# Mutating a nanobody against a Staygreen domain protein

The target is a Staygreen protein domain-containing protein from Staphylococcaceae.

Target sequence: MGLDMYIYLEDKETKEVIEYSYYRKFNALQGYFVKQYELENCGKVQLTYEMINDIYLMLNEIRHNPEKAHLLMPTFPGPFFGSYKYDQIYHAYVHQAAGDFYHAKFLDYEKYNLYFSSDW

Starting nanobody, numbered sequentially along its chain: QVQLQESGGGLVQPGGSLRLSCTASESSFGILKMGWYRQISGKERELVARISRSGSYTDYSDSVKGRFTITRDNTKNTVYLQMNSLKRGDTAVYYCNALLLTSEGLKHIWGQGTQVTVSS

Modelled complex:
Amino acid sequence: MGLDMYIYLEDKETKEVIEYSYYRKFNALQGYFVKQYELENCGKVQLTYEMINDIYLMLNEIRHNPEKAHLLMPTFPGPFFGSYKYDQIYHAYVHQAAGDFYHAKFLDYEKYNLYFSSDW
Amino acid sequence: QVQLQESGGGLVQPGGSLRLSCTASESSFGILKMGWYRQISGKERELVARISRSGSYTDYSDSVKGRFTITRDNTKNTVYLQMNSLKRGDTAVYYCNALLLTSEGLKHIWGQGTQVTVSS
């Protein structure tokens, strides 16, 4: 059991799902989506370019200023949500997610929808 | 409508092996992950193993690590659970699960279950 998090593309025409990114127990990012977009268990949030850019800038700020992590993207408690420390695992996920959200700015949004979902 | 069909359960002696199969009735279109859960009599249903759509991520409960292996064949929309070194404590109903992307979010769909009994 535990927090699973998915970023995926949906082809607008065929409805094919393409896995874009996956995180396990990156509870701080889950908390961001709960607080900013009211994401519920098994819900989904469609990502707009503006949202992607905002999230990238937040993650990039943490990447360059790790002491700001607790202010910009605090850890978020939940059942089996993992560690609530701002440790090397937290920052490894920040690095991964910063890259993922940067590249997401350049996806073909005429062809695809991009979504964030999670379940626990 | 996606439906899951399990097979491969049965009676086996301690130390024996079984292979469970689960086939989705339609293409894996919209399925983000598949896996196996089990319900030991008198206990809550628990994760056994799961595998992402691409097969790049697998997860196992601690009780089965090193003994069970999950794999998938996307051409057949099928996941397999190879169960080796079976113990009496593995006796349970094993349920296939798929996490399906729907218009309203993520939905877990379940098979009917297959009985695995480990007894001498």
């Amino acid at each position: 059991m535990g927090l699973d998090m998915y970023i995926y593309l949906e082809d607008k025409e065929t409805k094919e799902v393409i896995e874009y990114s996956y995180y396990r127990k990156f509870n701080a990012l889950q908390g961001y989506f709960v607080k900013q977009y009211e994401l519920e268990n098994c819900g989904k949030v469609q990502l707009t370019y503006e949202m992607i850019n905002d999230i990238y800038l937040m993650l990039n700020e943490i990447r360059h200023n790790p002491e700001k992590a607790h202010l910009l993207m605090p850890t978020f408690p939940g059942p089996f949500f993992g560690s609530y420390k701002y440790d090397q695992i937290y920052h490894a996920y920040v690095h991964q997610a910063a890259g993922d959200f940067y590249h997401a700015k350049f996806l073909d949004y005429e062809k695809y929808n991009l979504y964030f979902s999670s379940d626990w | 409508q996606v439906q899951l069909q399990e097979s491969g359960g049965g009676l086996v002696q301690p130390g024996g092996s079984l292979r469970l199969s689960c086939t989705a009735s339609e293409s894996s279109f919209g399925i983000l992950k598949m896996g196996w859960y089990r319900q030991i009599s008198g206990k809550e249903r628990e994760l056994v193993a799961r595998i992402s759509r691409s097969g790049s991520y697998t997860d196992y409960s601690d009780s089965v690590k090193g003994r069970f292996t999950i794999t998938r064949d996307n051409t057949k929309n099928t996941v397999y659970l190879q169960m080796n070194s079976l113990k009496r404590g593995d006796t349970a109903v094993y349920y296939c699960n798929a996490l399906l992307l729907t218009s309203e979010g993520l939905k877990h769909i379940w098979g009917q279950g297959t009985q695995v009994t480990v007894s001498s």

Every structure here is predicted, and every binding outcome is computed from those models rather than measured.

1. What does L99→F do in the binder's CDR3, when the starting design has no reliable placement on the target and L99 no assignable partner? Predicted affinity decreases. The nanobody remains unplaced with the larger, aromatic side chain, so no contact explains the loss, and leucine stays.

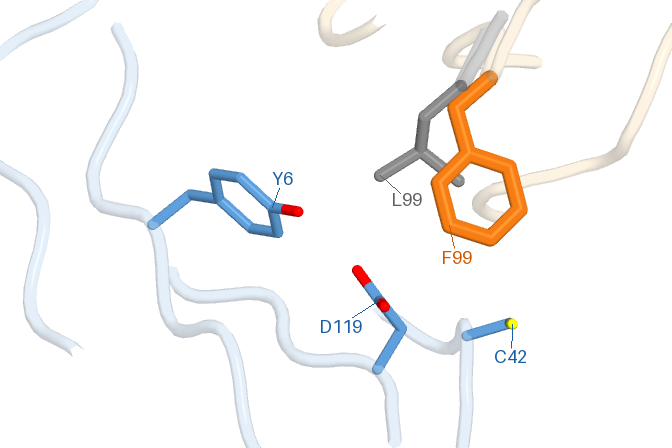
Binder L99→F near target Y6, C42 and D119, with the old side chain gray, the new one orange and target residues blue. These views use one predicted model apiece and draw its polar contacts as dashes; a bond that most other predictions lack is treated as absent in the text.

2. How does the binder respond to R53→Y in CDR2 with L106→D in CDR3, two more positions without defined contacts? Its predicted affinity decreases. The pair removes a positive charge and turns a hydrophobic side chain into an acid, but with the pose still uncertain, neither mutation can be singled out.

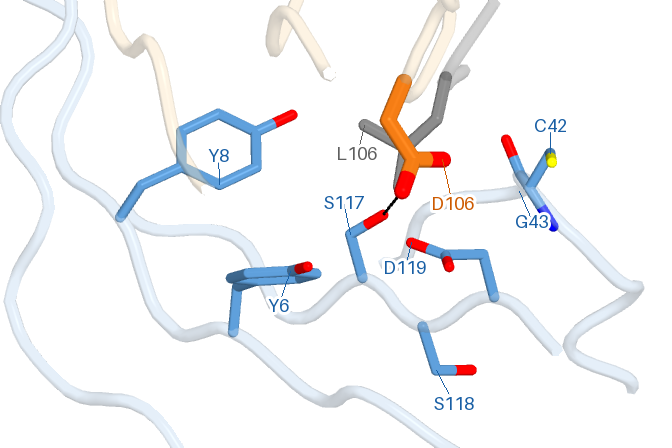
Binder L106→D with target Y6, Y8, C42, G43, S117, S118 and D119.

3. What if F29→W enlarges a ring in the binder's CDR1 while S54→T adds a methyl group in CDR2, where neither old residue has a known partner? Predicted affinity is essentially unchanged. Both mutations preserve the general character of the side chain, and no dependable pose emerges. The starting design remains the running best.

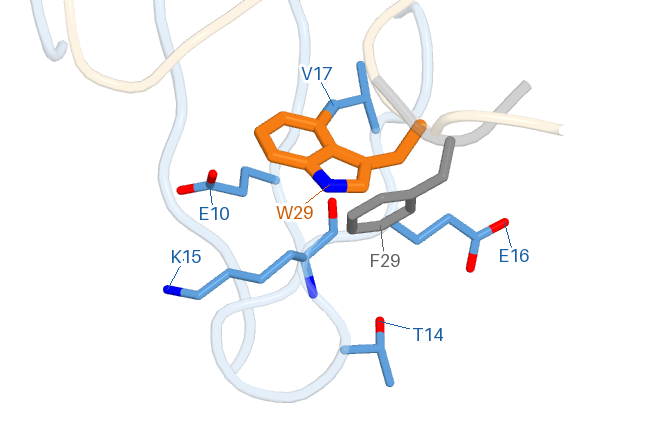
Binder F29→W with target E10, T14, K15, E16 and V17.

4. Does it matter if D59→T neutralizes an acid in the binder's CDR2 whose contacts are undefined? It does, and predicted affinity decreases. Threonine can form hydrogen bonds but not salt bridges, though the modelled complex is too uncertain to show whether that is the reason.

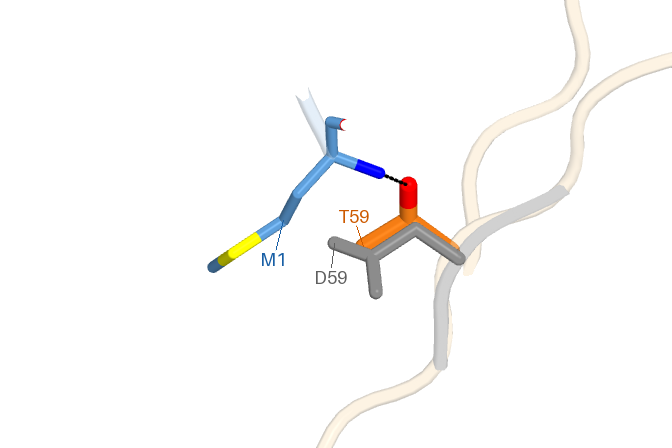
Binder D59→T near target M1, with the old binder laid onto the new pose.

5. What comes of pairing R50→K in the binder's CDR2 with G105→E in CDR3, again without established contacts? The result is a decrease in predicted affinity. Lysine keeps the positive charge, while glutamate adds a negative one and restricts a flexible backbone. No trustworthy pose is available to tell their effects apart.

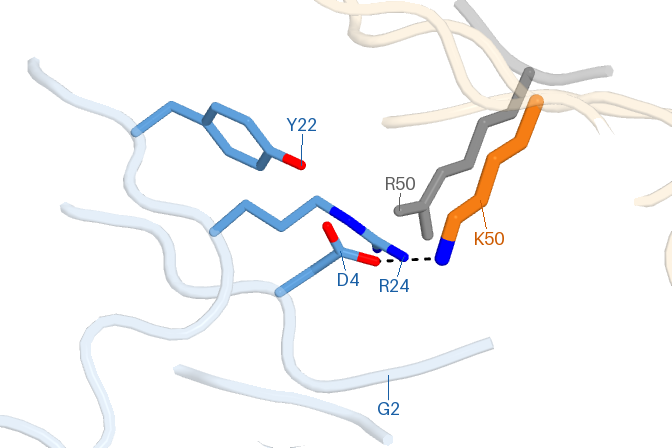
Binder R50→K with target G2, D4, Y22 and R24.

6. And if binder D59, still without a known partner, becomes hydrophobic through D59→I? Predicted affinity decreases, and the placement stays unresolved. Threonine and isoleucine both remove the charge and branch close to the backbone, so either feature could be responsible. The running best is still the starting design.

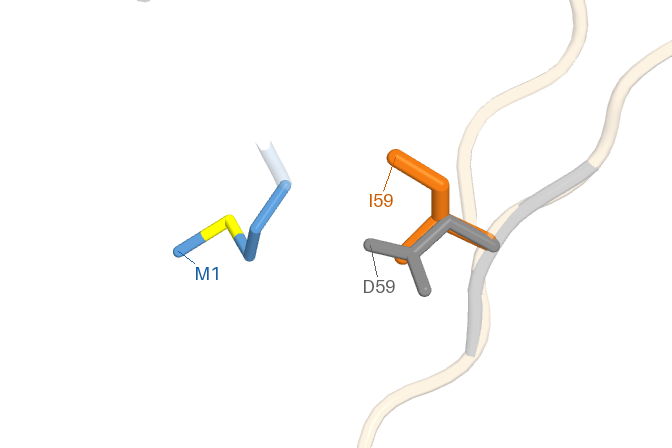
Binder D59→I near target M1, with the old binder superimposed on the new pose.

7. What happens with L32→M in the binder's CDR1 and Y57→V in CDR2, neither of which has defined contacts beforehand? Predicted affinity increases, and both mutations enter the running best. The nanobody now takes a definite position, with its M32 against target Y6 and its V57 against target Y22 and R24. Flexible methionine may adapt to the tyrosine ring, and compact valine may fit where a tyrosine is too bulky, but the gain can only be assigned to the pair.

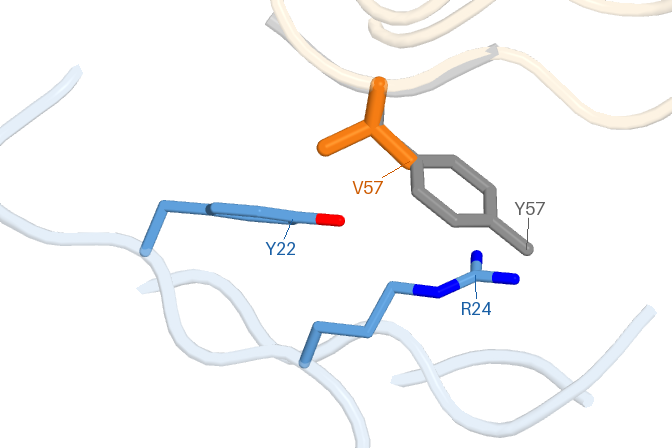
Binder Y57→V with target Y22 and R24, the old binder laid onto the new pose.

8. Binder F29 now rests against target E16, and binder R53 grazes target V17 and E19. What follows from F29→L with R53→S? A decrease in predicted affinity follows, and the pose becomes uncertain. Losing the arginine's attraction to acidic E19 is a plausible cause, although losing the ring beside E16 could also contribute.

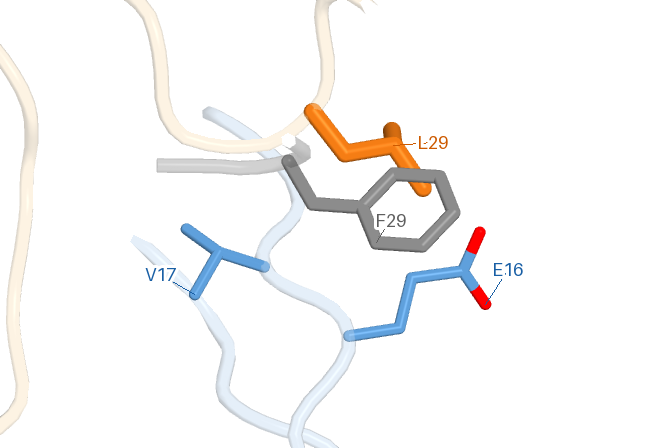
Binder F29→L beside target E16 and V17.

9. In CDR1, binder K33 lies against target D4 and forms salt bridges with both D4 and D119. What is the effect of K33→I, together with R53→K at the binder's glancing contact with target V17 and E19? Predicted affinity decreases sharply, and no reliable pose remains. Isoleucine cannot pair with the two acids, whereas lysine at position 53 retains its charge. That makes K33→I the likelier cause, though it is not tested alone.

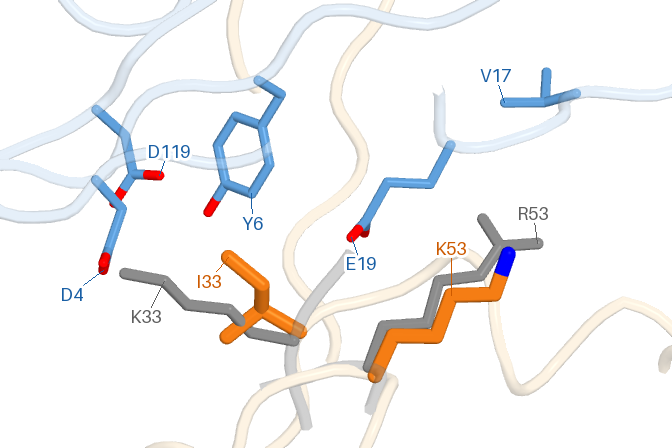
Binder K33→I and R53→K with target D4, Y6, V17, E19 and D119, the variant laid onto the earlier design's pose.

10. How does L101→Y play out in CDR3, where the binder's leucine nestles against target Y8 and V17? Predicted affinity decreases. The model no longer settles on a placement, so the tyrosine's contacts are unknown. A long, rigid ring with a polar tip may suit this patch of the target's strands less well than leucine does.

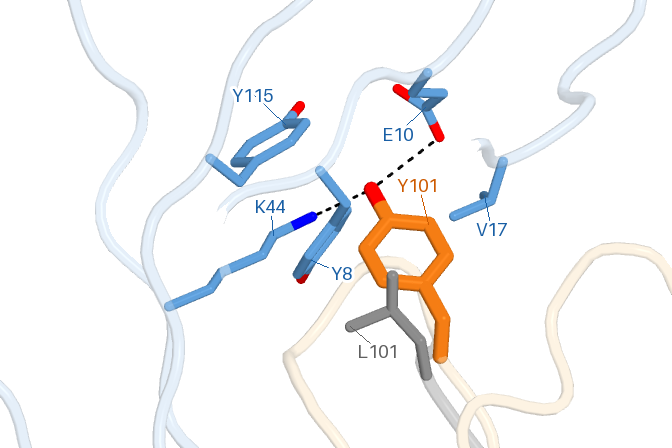
Binder L101→Y with target Y8, E10, V17, K44 and Y115.

11. Binder L106 sits among target Y6, C42, S117 and D119, and its backbone hydrogen-bonds to that of C42. What if L106→G removes the side chain? Predicted affinity decreases, and the pose loses definition. Glycine could in principle keep the backbone bond, but it offers no side chain to pack and probably loosens the loop. The design from trial 7 remains the running best.

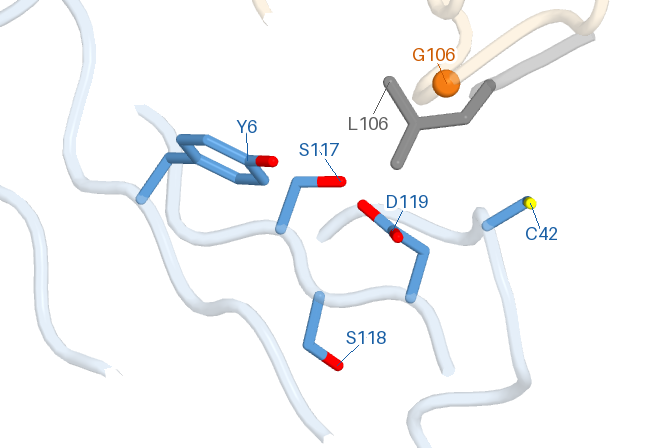
Binder L106→G with target Y6, C42, S117, S118 and D119.

12. What does M32→P do to the binder's CDR1, where methionine leans on target Y6? It brings a large increase in predicted affinity and joins the running best. Proline keeps the Y6 contact, and other binder residues adjust: L99 leaves target D119 for Y6, L101 also reaches Y6, and R53 settles against target E19. Proline restricts the backbone and often sits well on aromatic rings. Its compact shape may also leave room for CDR3 to close around the same tyrosine.

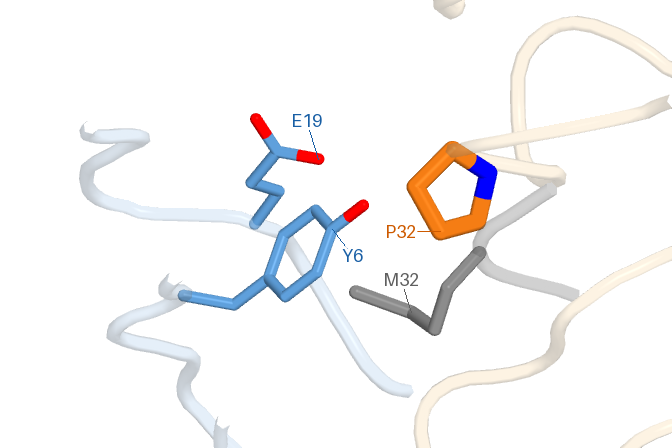
Binder M32→P with target Y6 and E19.

13. Binder L101 now touches target Y6, Y8, V17 and E19, while I31 in CDR1 makes no lasting contact. How do I31→L and L101→Y fare together? Predicted affinity decreases steeply. L31 likewise has no consistent partner, and Y101 keeps target Y8 and V17 but trades Y6 and E19 for Y115. Given trial 10, the tyrosine is the main suspect, perhaps because its ring cannot occupy leucine's space beside Y6.

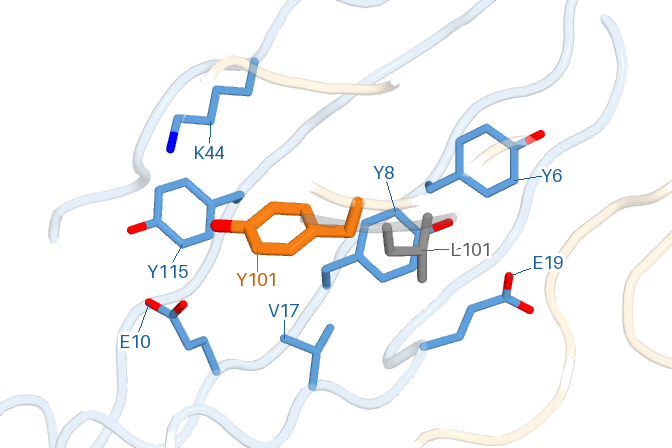
Binder L101→Y with target Y6, Y8, E10, V17, E19, K44 and Y115.

14. What about L99→K with L101→W, replacing two binder leucines that both meet target Y6? There is a large decrease in predicted affinity, and the nanobody can no longer be placed with confidence. Lysine brings a charge to a packing contact, and tryptophan demands much more room than leucine. Either could disrupt the cluster around Y6.

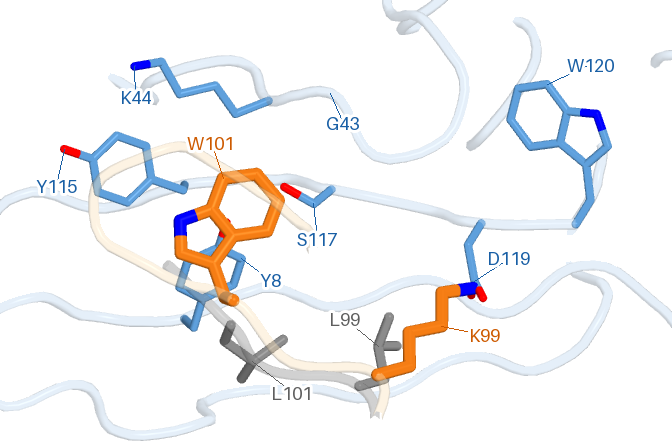
Binder L99→K and L101→W with target Y8, G43, K44, Y115, S117, D119 and W120, the variant laid onto the earlier design's pose.

15. In CDR3, binder T102 hydrogen-bonds through its backbone to target Y8, while L106 fits among target Y6, C42, S117, S118 and D119. Where do T102→M and L106→H lead? Predicted affinity decreases greatly. M102 keeps the backbone bond, and H106 keeps leucine's contacts while adding hydrogen bonds to target S117 and D119. Elsewhere, however, binder L99 loses target Y6, L101 loses V17, and S103 loses Y115. The new polar bonds apparently do not repay the packing lost along the loop, though either mutation could cause that shift.

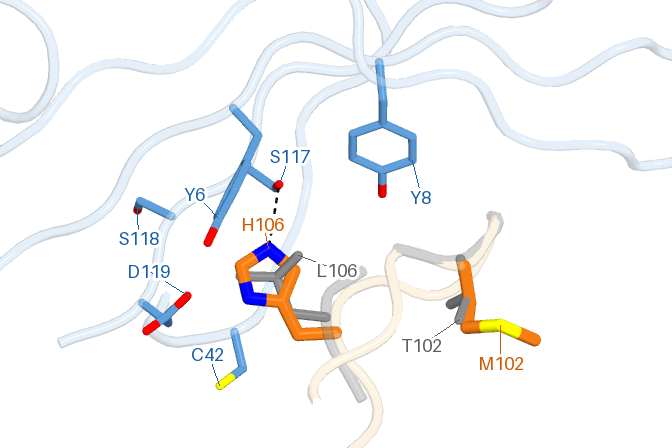
Binder T102→M and L106→H with target Y6, Y8, C42, S117, S118 and D119.

16. What if K33→W replaces the binder's bridge to target D4 and D119, while L101→H replaces its leucine on target Y6, Y8, V17 and E19? Predicted affinity decreases by a wide margin, leaving no dependable pose. Tryptophan cannot form the salt bridges, and histidine is more polar than leucine, so both may contribute. The design from trial 12 is still the running best.

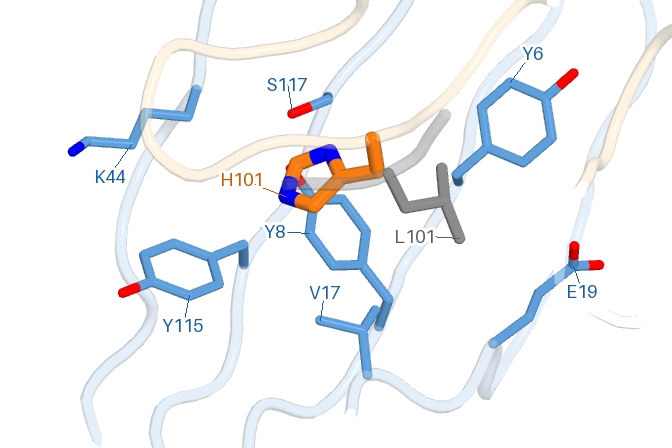
Binder L101→H with target Y6, Y8, V17, E19, K44, Y115 and S117, the variant superimposed on the earlier design's pose.

17. What does F29→L do alone, now that binder F29 has no persistent contact with the target? Predicted affinity stays about level, and the mutation is not kept. Leucine finds no regular partner either, which probably explains the indifference. This hints that R53→S is the costly mutation in trial 8, although F29 does touch target E16 in that earlier setting.

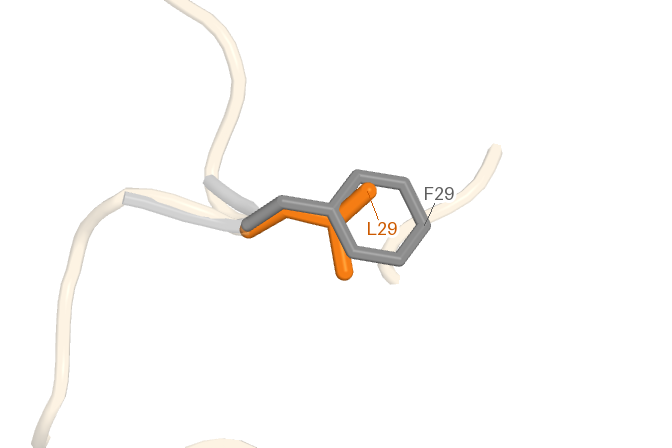
Binder F29→L, with no target residue close enough to be drawn.

18. How do I31→L in CDR1 and S52→N in CDR2 affect the binder, when neither old residue consistently touches the target? Predicted affinity increases, and both are carried forward. L31 still makes no lasting contact, but N52 lies against target Y22, and binder H108 in CDR3 gains a hydrogen bond to target D119. Asparagine's longer reach is a plausible explanation, though an indirect effect of L31 cannot be excluded.

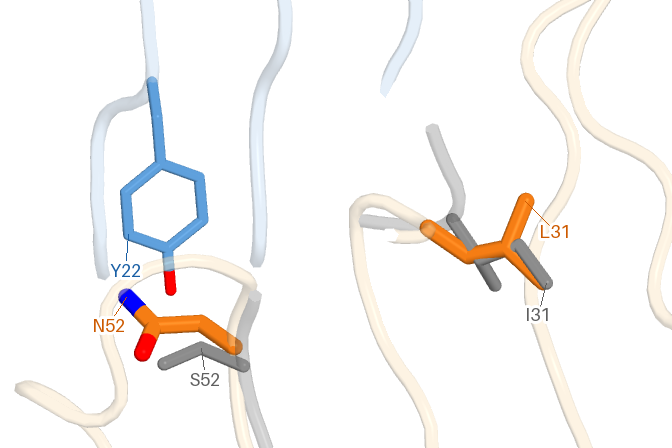
Binder S52→N and I31→L with target Y22.

The overall best design comes from trial 18 and carries I31→L, L32→P, S52→N and Y57→V relative to the start. Its predicted affinity is far higher, and its interface is modelled with confidence.

Final nanobody sequence: QVQLQESGGGLVQPGGSLRLSCTASESSFGLPKMGWYRQISGKERELVARINRSGSVTDYSDSVKGRFTITRDNTKNTVYLQMNSLKRGDTAVYYCNALLLTSEGLKHIWGQGTQVTVSS

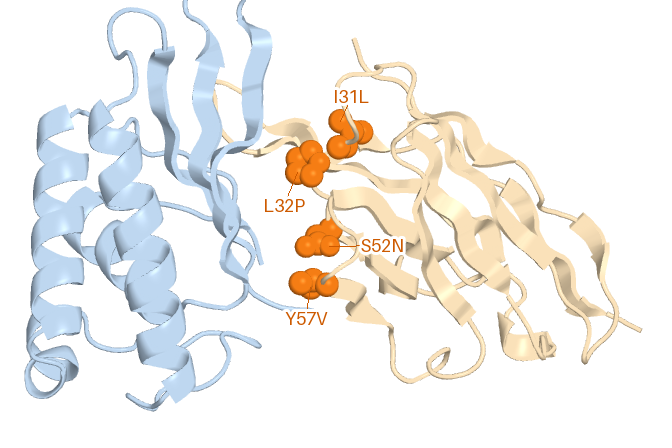
The whole final complex, with the target pale blue, the binder pale orange and side chains that differ from the start shown as orange spheres.

What, then, does this target want from a binder? The predictions favor compact, nonpolar side chains around target Y6, supplied by binder P32, L99, L101 and L106. Proline at position 32 is the one gain traced to a single mutation. Binder L101 also covers target Y8, V17 and E19, while L106 packs beside target S117 to D119 and pairs its backbone with C42. Polar contacts line the rest of CDR3: binder T102 bonds to target Y8, S103 and E104 to target K44, and H108 to target D119.

Around that core, the predictions favor complementary charges, with binder K33 between target D4 and D119, binder R53 at target E19, and binder D59 at target R24 and the backbone of M1. Modestly sized N52 and V57 on the binder meet target Y22 and R24 respectively, though each arrives alongside another mutation. Binder R50 remains close to the like charge of target R24, and no trial tests removing that charge.

The predictions argue against losing the charges at binder positions 33 and 59, placing an aromatic ring at 101, or stripping the side chain from 106. Charged or polar replacements at 99 and 106 also look unfavorable, although these, like the mutations at 33, appear only in pairs. In these models, preserving the packing around target Y6 seems to matter more than adding hydrogen bonds beside it.